Reading the interface of a minibinder against a DUF433 protein

The target is a DUF433 domain-containing protein from a Chloroflexota bacterium, possibly just one domain of it: MESPTAHPHIYTSPEMHNGRPTIRGTGIQVQTIVGCVRVGYSIEEILEGYPLTRAQVYDALSYYYDHKEEVDKYIQANEEALWRAEHRVST

The starting design is a minibinder of 67 residues: SEEEKKKIRKIGSEILDIFDLIIWYLLYLWDRANVSGKKKKAKKIKELNKEVVKTKKKFYDKVFIEN

Predicted complex (target, then binder):
């Protein structure tokens, strides 16, 4: 069973992304939207590339700022995985 | 059965995580191309990102909506 958050479009569930916050009905994580903004996407560019409403995008960003430490931890894990995939470390 | 559906959804979530890592890497590649002024490359990467997102959505619908 999903556990709704205070943000109506965002939910968490142990069965989805190991509890990482996700936009309801889409499988798209809050951290993905944050990543888009960090690299310089406008809201319009996000809407063009993702099948989301403006309300869902803003709700994801609102959730991020209410749960910044948690979401930043998940983002850091993605950045470490990217670094390892791009830089094969010989040891 | 409901137990089988739960197992399928667990595996499906792991596959969605792989899609998300690919999308994250494409965002990284877009950023590098964009800051380097390679606008044609950046546009191609964004187009590819959109196709991966579309494929992920179809997978999500089949596993979590339609069964």

The site spans helices and loops of the target. The binder's first helix lies across target G35, C36, V39 and Y41, reaches the helical stretch from I75 to E86, and makes polar contacts with H17, R20 and Q29. Its second helix runs past target E45 to P51 and on to the loops carrying G25 to G27 and M16. Every structure and outcome here is a computed prediction, and none comes from an assay. Each mutant is compared with the template, meaning the best design so far, and every swap is made in the binder.

The first mutant combines L16→S and L27→N, and it is predicted to bind far more weakly. In the template, L16 rests against target M16 and H17, and L27 against target C36 and Y41. The serine now hydrogen bonds to H17 and the asparagine to Y41. These bonds probably repay little of the lost nonpolar contact, since polar groups must give up water to form them, but the cost cannot be divided between the swaps.

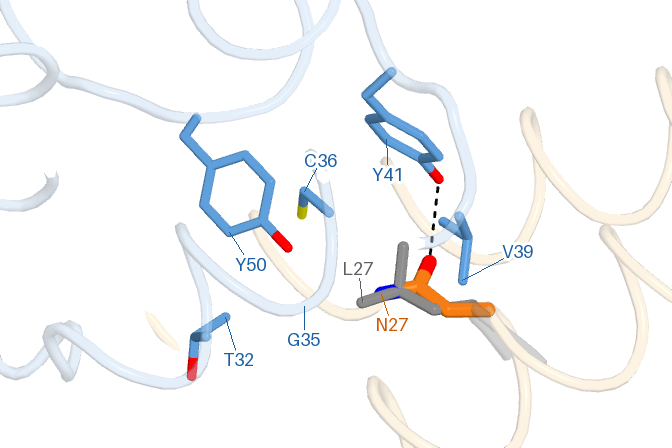
L27→N beside target C36, V39 and Y41, with the old side chain in gray, the new one in orange and target residues in blue. Only one of the repeated predictions is pictured each time, with dashes for its possible hydrogen bonds; the text follows the consensus of the predictions, so the two can differ.

With L27→A alone, the modelled interaction gets much weaker. The binder no longer has a reliable placement on the target, so no new contacts can be described. A lone methyl group presumably cannot fill the space that leucine occupies against target C36 and Y41.

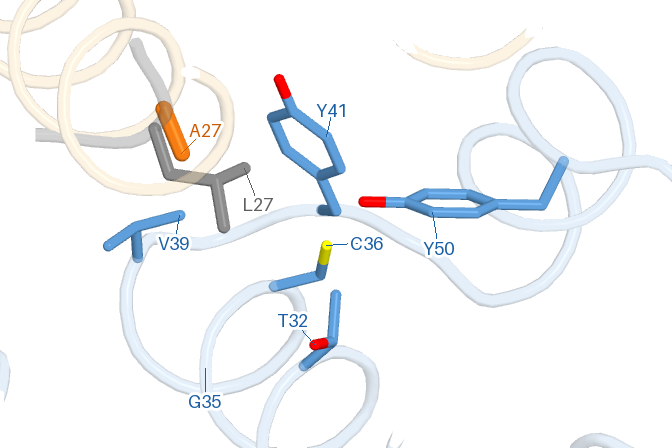
L27→A with target G35, C36, V39 and Y41.

Under L27→V, the modelled interface deteriorates sharply. The valine still touches target C36 and Y41 and also meets V39, so the list of partners does not explain the loss. Shape may: valine is shorter than leucine, branches next to the backbone and is less comfortable in a helix.

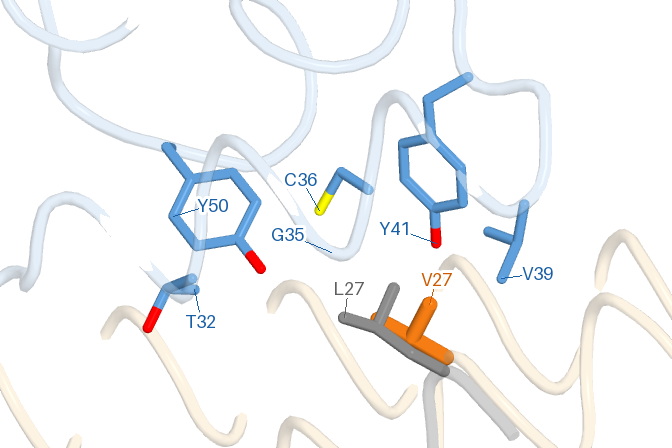
L27→V among target C36, V39 and Y41.

K10→R leaves predicted binding about the same. The lysine has no lasting contact with the target, and the arginine only grazes target P14. Exchanging positive side chains at the margin seems to matter little, and K10 stays.

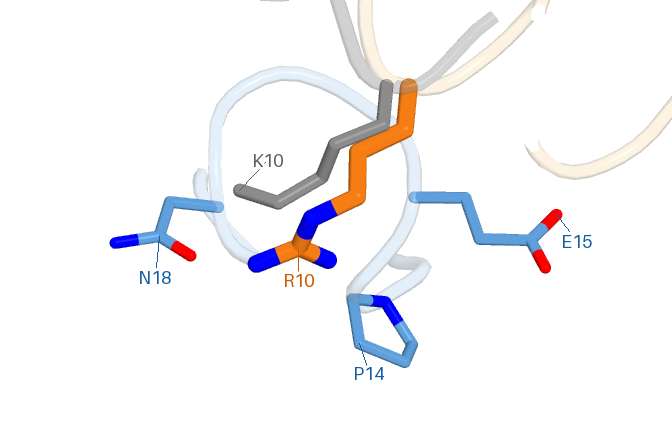
K10→R near target P14, E15 and N18.

The W24→A mutant is predicted to bind more weakly. The tryptophan spreads its rings over target G35, I75, N78 and E79, whereas alanine just brushes N78 and L82. Binder L21 takes over contact with target L82 from binder Y28, but this rearrangement apparently cannot replace so broad a surface.

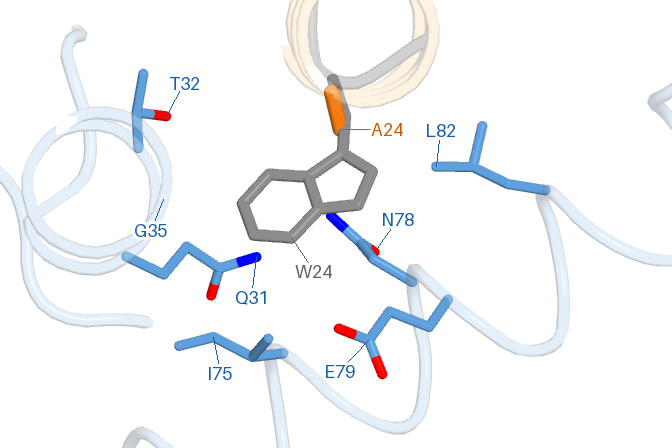
W24→A facing target G35, I75, N78 and E79.

After L16→I, the modelled interaction gets weaker. Leucine touches both target M16 and H17, while isoleucine keeps only H17. Binder S13 moves against M16 and binder D17 gains a hydrogen bond to target Q29, yet the mutant still falls behind. Since the two side chains are isomers, the likely cause is where they branch.

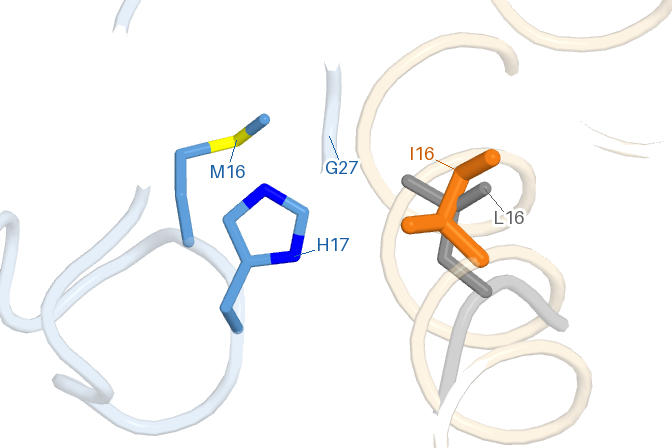
L16→I beside target M16 and H17.

Pairing K57→V with Y60→E makes the modelled interface deteriorate greatly. The long lysine lies along target T26 and P51, but valine hardly reaches T26. The tyrosine covers target M16 and G25 to G27; glutamate keeps M16 and hydrogen bonds to the G27 backbone. Both swaps reduce coverage of these loops, and either or both may be responsible.

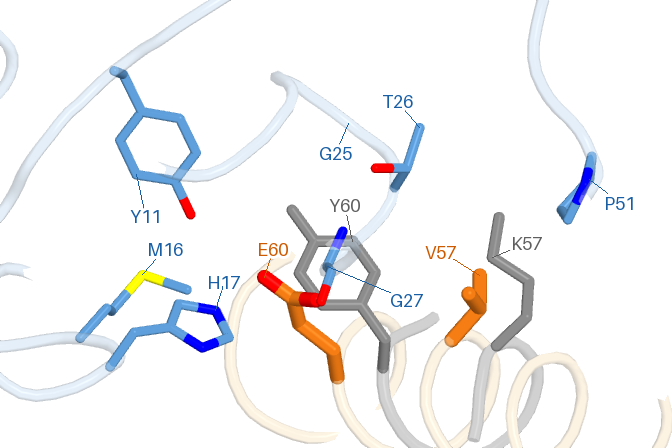
Y60→E and K57→V with target M16, G25, T26, G27 and P51.

The mutant carrying L21→A and R32→Y is predicted to bind more weakly. L21 only skims target N78 and A81, and alanine loses even that. R32 forms a salt bridge with target E86, whereas the uncharged tyrosine finds no steady partner. Binder W24 also slips off target E79. The lost charge pair is a plausible cause, though it is not tested separately.

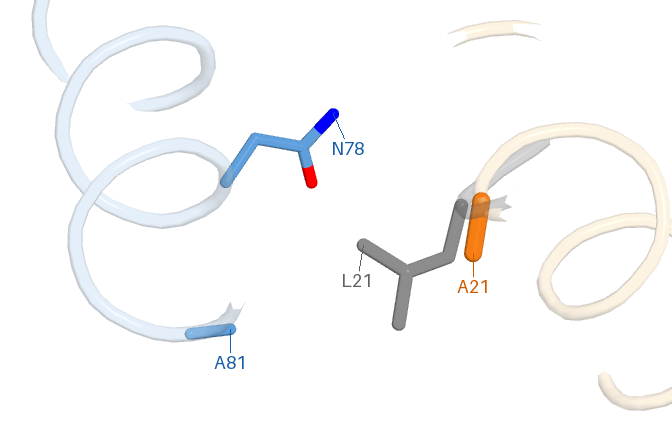
L21→A near target N78 and A81.

When I23→M accompanies L27→F, the modelled interaction gets far weaker. In the template, I23 lightly touches target T32 and Y50, next to where L27 meets C36 and Y41. The mutant's position on the target is too uncertain to read contacts from. Crowding by the phenyl ring is one possibility, but the methionine could also contribute.

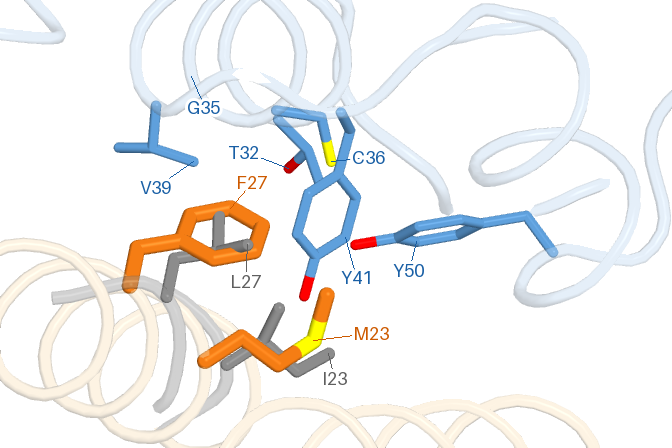
L27→F and I23→M with target T32, C36, Y41 and Y50.

With D31→Q and Y60→F together, the modelled interface improves. Both positions keep their partners: glutamine lies on target V39, and phenylalanine on target M16, G25, T26 and G27. Nearby, binder L27 gains contact with target V39 and binder W30 with target G40. Removing a charge beside a valine, or a hydroxyl beside the loops, could make burial cheaper, but neither swap can be credited alone. This mutant becomes the template.

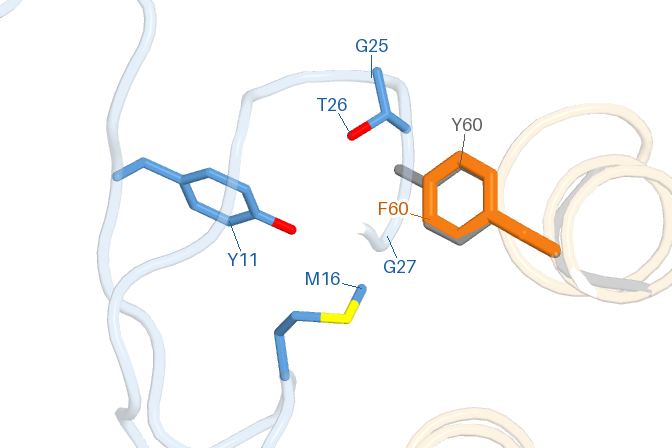
Y60→F against target M16, G25, T26 and G27.

On the new template, Q31→F produces no real change in the modelled interaction. The ring touches target V39 just as the glutamine does and finds no further partner. Extra hydrophobic bulk seems to earn nothing here, so the binder keeps Q31.

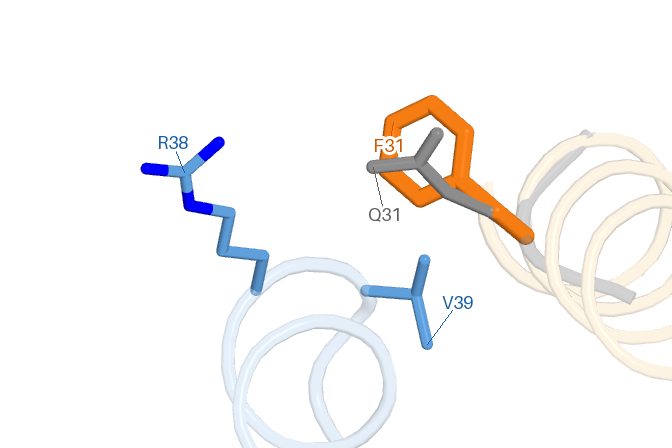
Binder Q31→F beside target R38 and V39.

The K46→F mutant is predicted to bind more tightly. The lysine lies against target Y41 and forms a salt bridge with target E45. Phenylalanine gives up that bridge but contacts Y41, E45 and E48, and binder K50 now forms a salt bridge with E48. The broader packing and new charge pair plausibly outweigh both the lost bridge and the closeness of binder E47 to the like-charged E48. The template now carries F46 along with Q31 and F60.

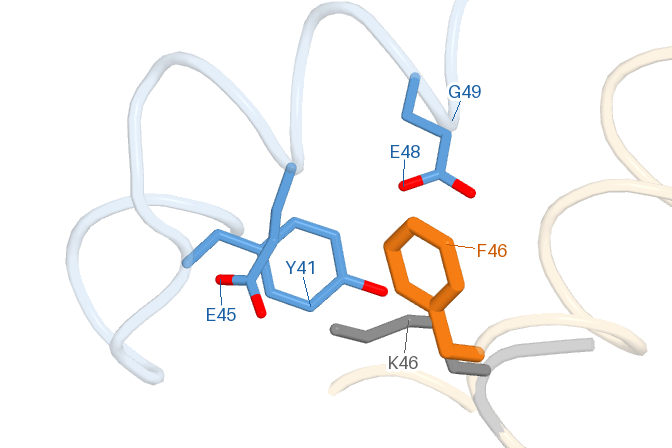
K46→F with target Y41, E45 and E48.

Adding N49→F leaves the modelled interface about as good as before. The asparagine makes only glancing contact with target Y41 and Y50, while the phenylalanine sits against both. The contacts do not explain why this brings no gain, and N49 is retained.

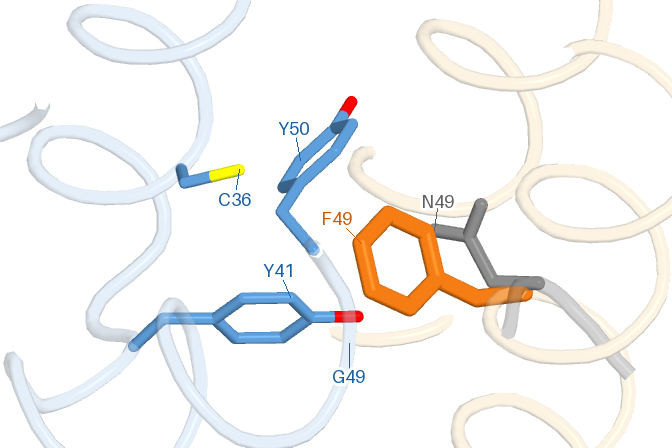
N49→F next to target Y41 and Y50.

Combining D20→E with F46→Y makes the modelled interaction much weaker. D20 hydrogen bonds to target Q29; the longer glutamate leans on Q29 and bonds to target T32 instead. The tyrosine keeps target Y41 and E45 and bonds to the E45 backbone, but loses E48, against which binder K50 also stops packing. Each swap is chemically modest, yet either may disturb a close fit.

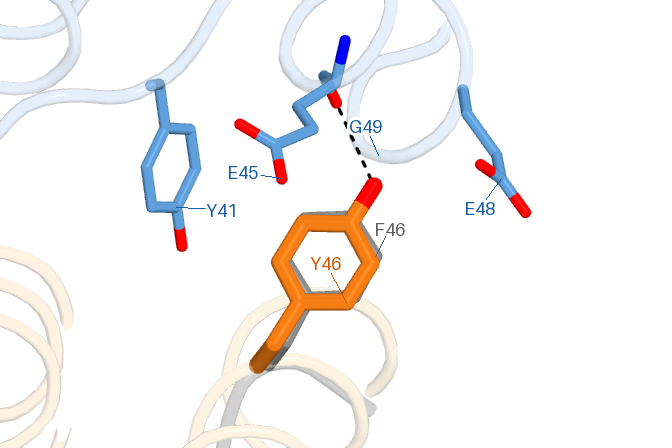
F46→Y with target Y41, E45 and E48.

For K56→E, predicted binding is essentially unchanged. The lysine's hydrogen bond to the backbone of target G27 disappears, and glutamate just grazes G27 and I28. Elsewhere, binder N49 gains a hydrogen bond to target Y41 and binder L16 gains contact with target M16. The lysine's bond may be worth little, or these shifts may compensate. K56 remains.

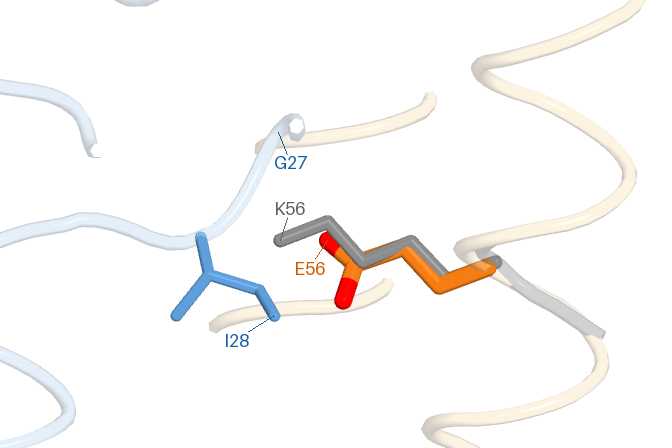
K56→E near target G27 and I28.

With W30→A, the modelled interface deteriorates severely. Tryptophan covers target V39, G40 and Y41, while alanine scarcely meets V39 and Y41. The losses spread: binder L27 leaves Y41, and binder F46 leaves target E45 and E48. This suggests that the tryptophan both supplies contact and holds its neighbours in place around Y41.

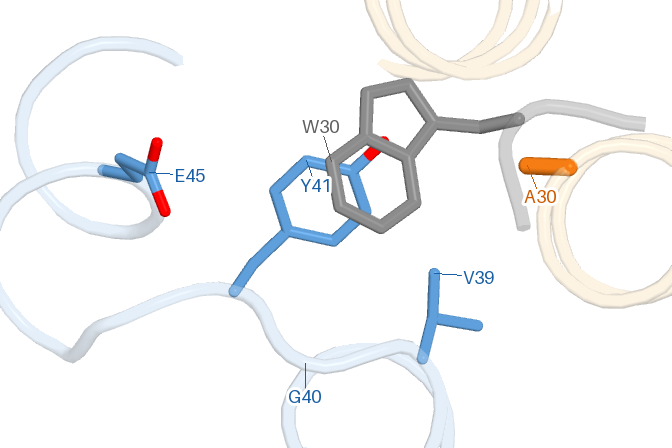
W30→A with target V39, G40, Y41 and E45.

L27→A, now made on the template containing Q31, F46 and F60, is predicted to bind far more weakly. Here leucine nestles among target G35, C36, V39 and Y41, and alanine retains only faint contact with V39 and Y41. The swaps adopted elsewhere evidently do not free the binder from needing this leucine.

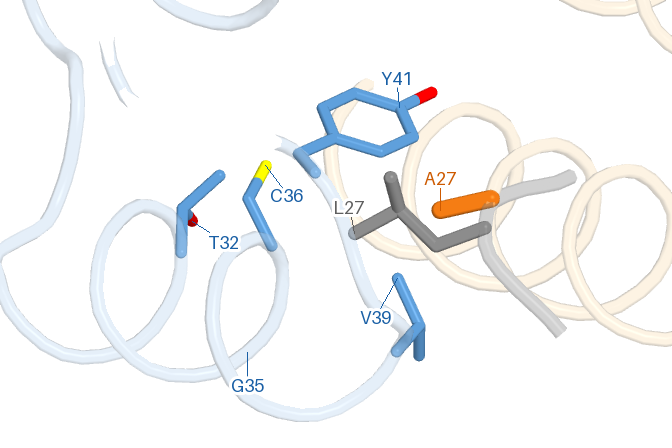
L27→A with target G35, C36, V39 and Y41.

The modelled interaction holds roughly steady under Q31→K. Lysine rests on target V39, as glutamine and phenylalanine do. Their similar results suggest a tolerant position at the rim of the interface, and the template is unchanged.

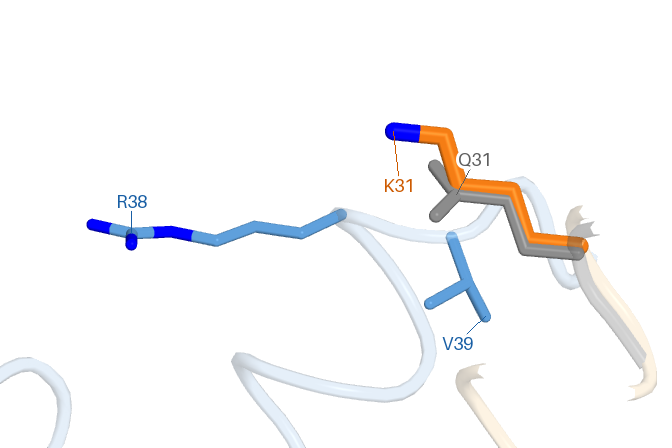
Binder Q31→K beside target R38 and V39.

The mutant with L16→K and W24→F is predicted to bind much more weakly. Lysine touches target H17 as the leucine does, but brings a charge. Phenylalanine keeps target G35, I75 and N78 and loses E79. Binder L21 settles against target N78, A81 and L82, while binder K57 leaves target P51 and binder F60 leaves target M16 and G25. The whole binder may be shifting, and which swap drives this is unresolved.

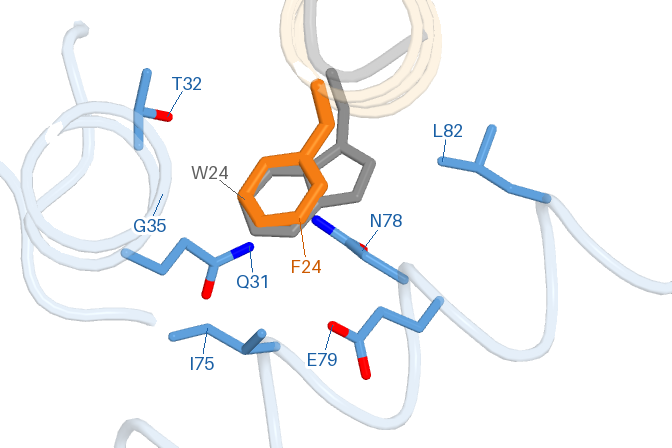
W24→F facing target G35, I75, N78 and E79.

The best design overall carries D31→Q, K46→F and Y60→F. It is predicted to bind more tightly than the starting design, and its interface is modelled with confidence.

Its sequence is: SEEEKKKIRKIGSEILDIFDLIIWYLLYLWQRANVSGKKKKAKKIFELNKEVVKTKKKFFDKVFIEN

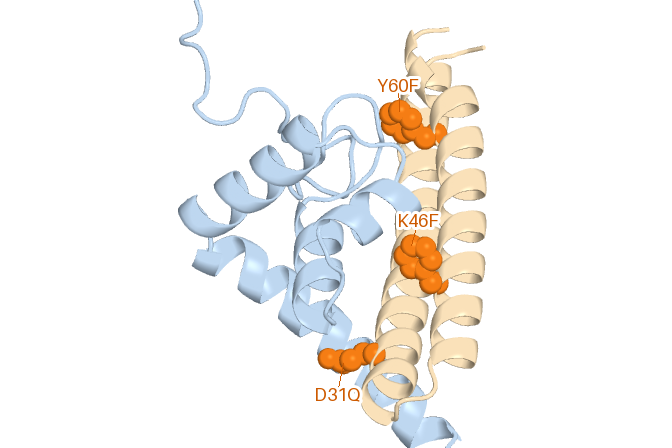
The final complex, with the target in pale blue, the binder in pale orange and the side chains that differ from the start as orange spheres.

The predictions favor a binder that covers the target's G35 to Y41 patch with well-fitted nonpolar side chains. Binder position 27 wants leucine, for which even valine is a poor substitute, and position 30 wants the broad surface of tryptophan. Beside them, phenylalanine at 46 is preferred to lysine against target Y41, E45 and E48. Farther out, the models favor tryptophan at 24 against target I75 to E79, and leucine at 16 by target H17. Phenylalanine at 60 covers target M16 and G25 to G27, although its individual benefit is unresolved.

The best model also keeps polar links from binder D17 to target H17 and R20, from binder D20 to target Q29, and from binder K50 to target E48. Binder positions 10, 31, 49 and 56 tolerate the alternatives tried on the templates, without gain. The predictions argue against shrinking the large anchoring side chains, putting branches next to the backbone at 16 or 27, and counting on a new hydrogen bond or extra ring to help merely because it makes contact.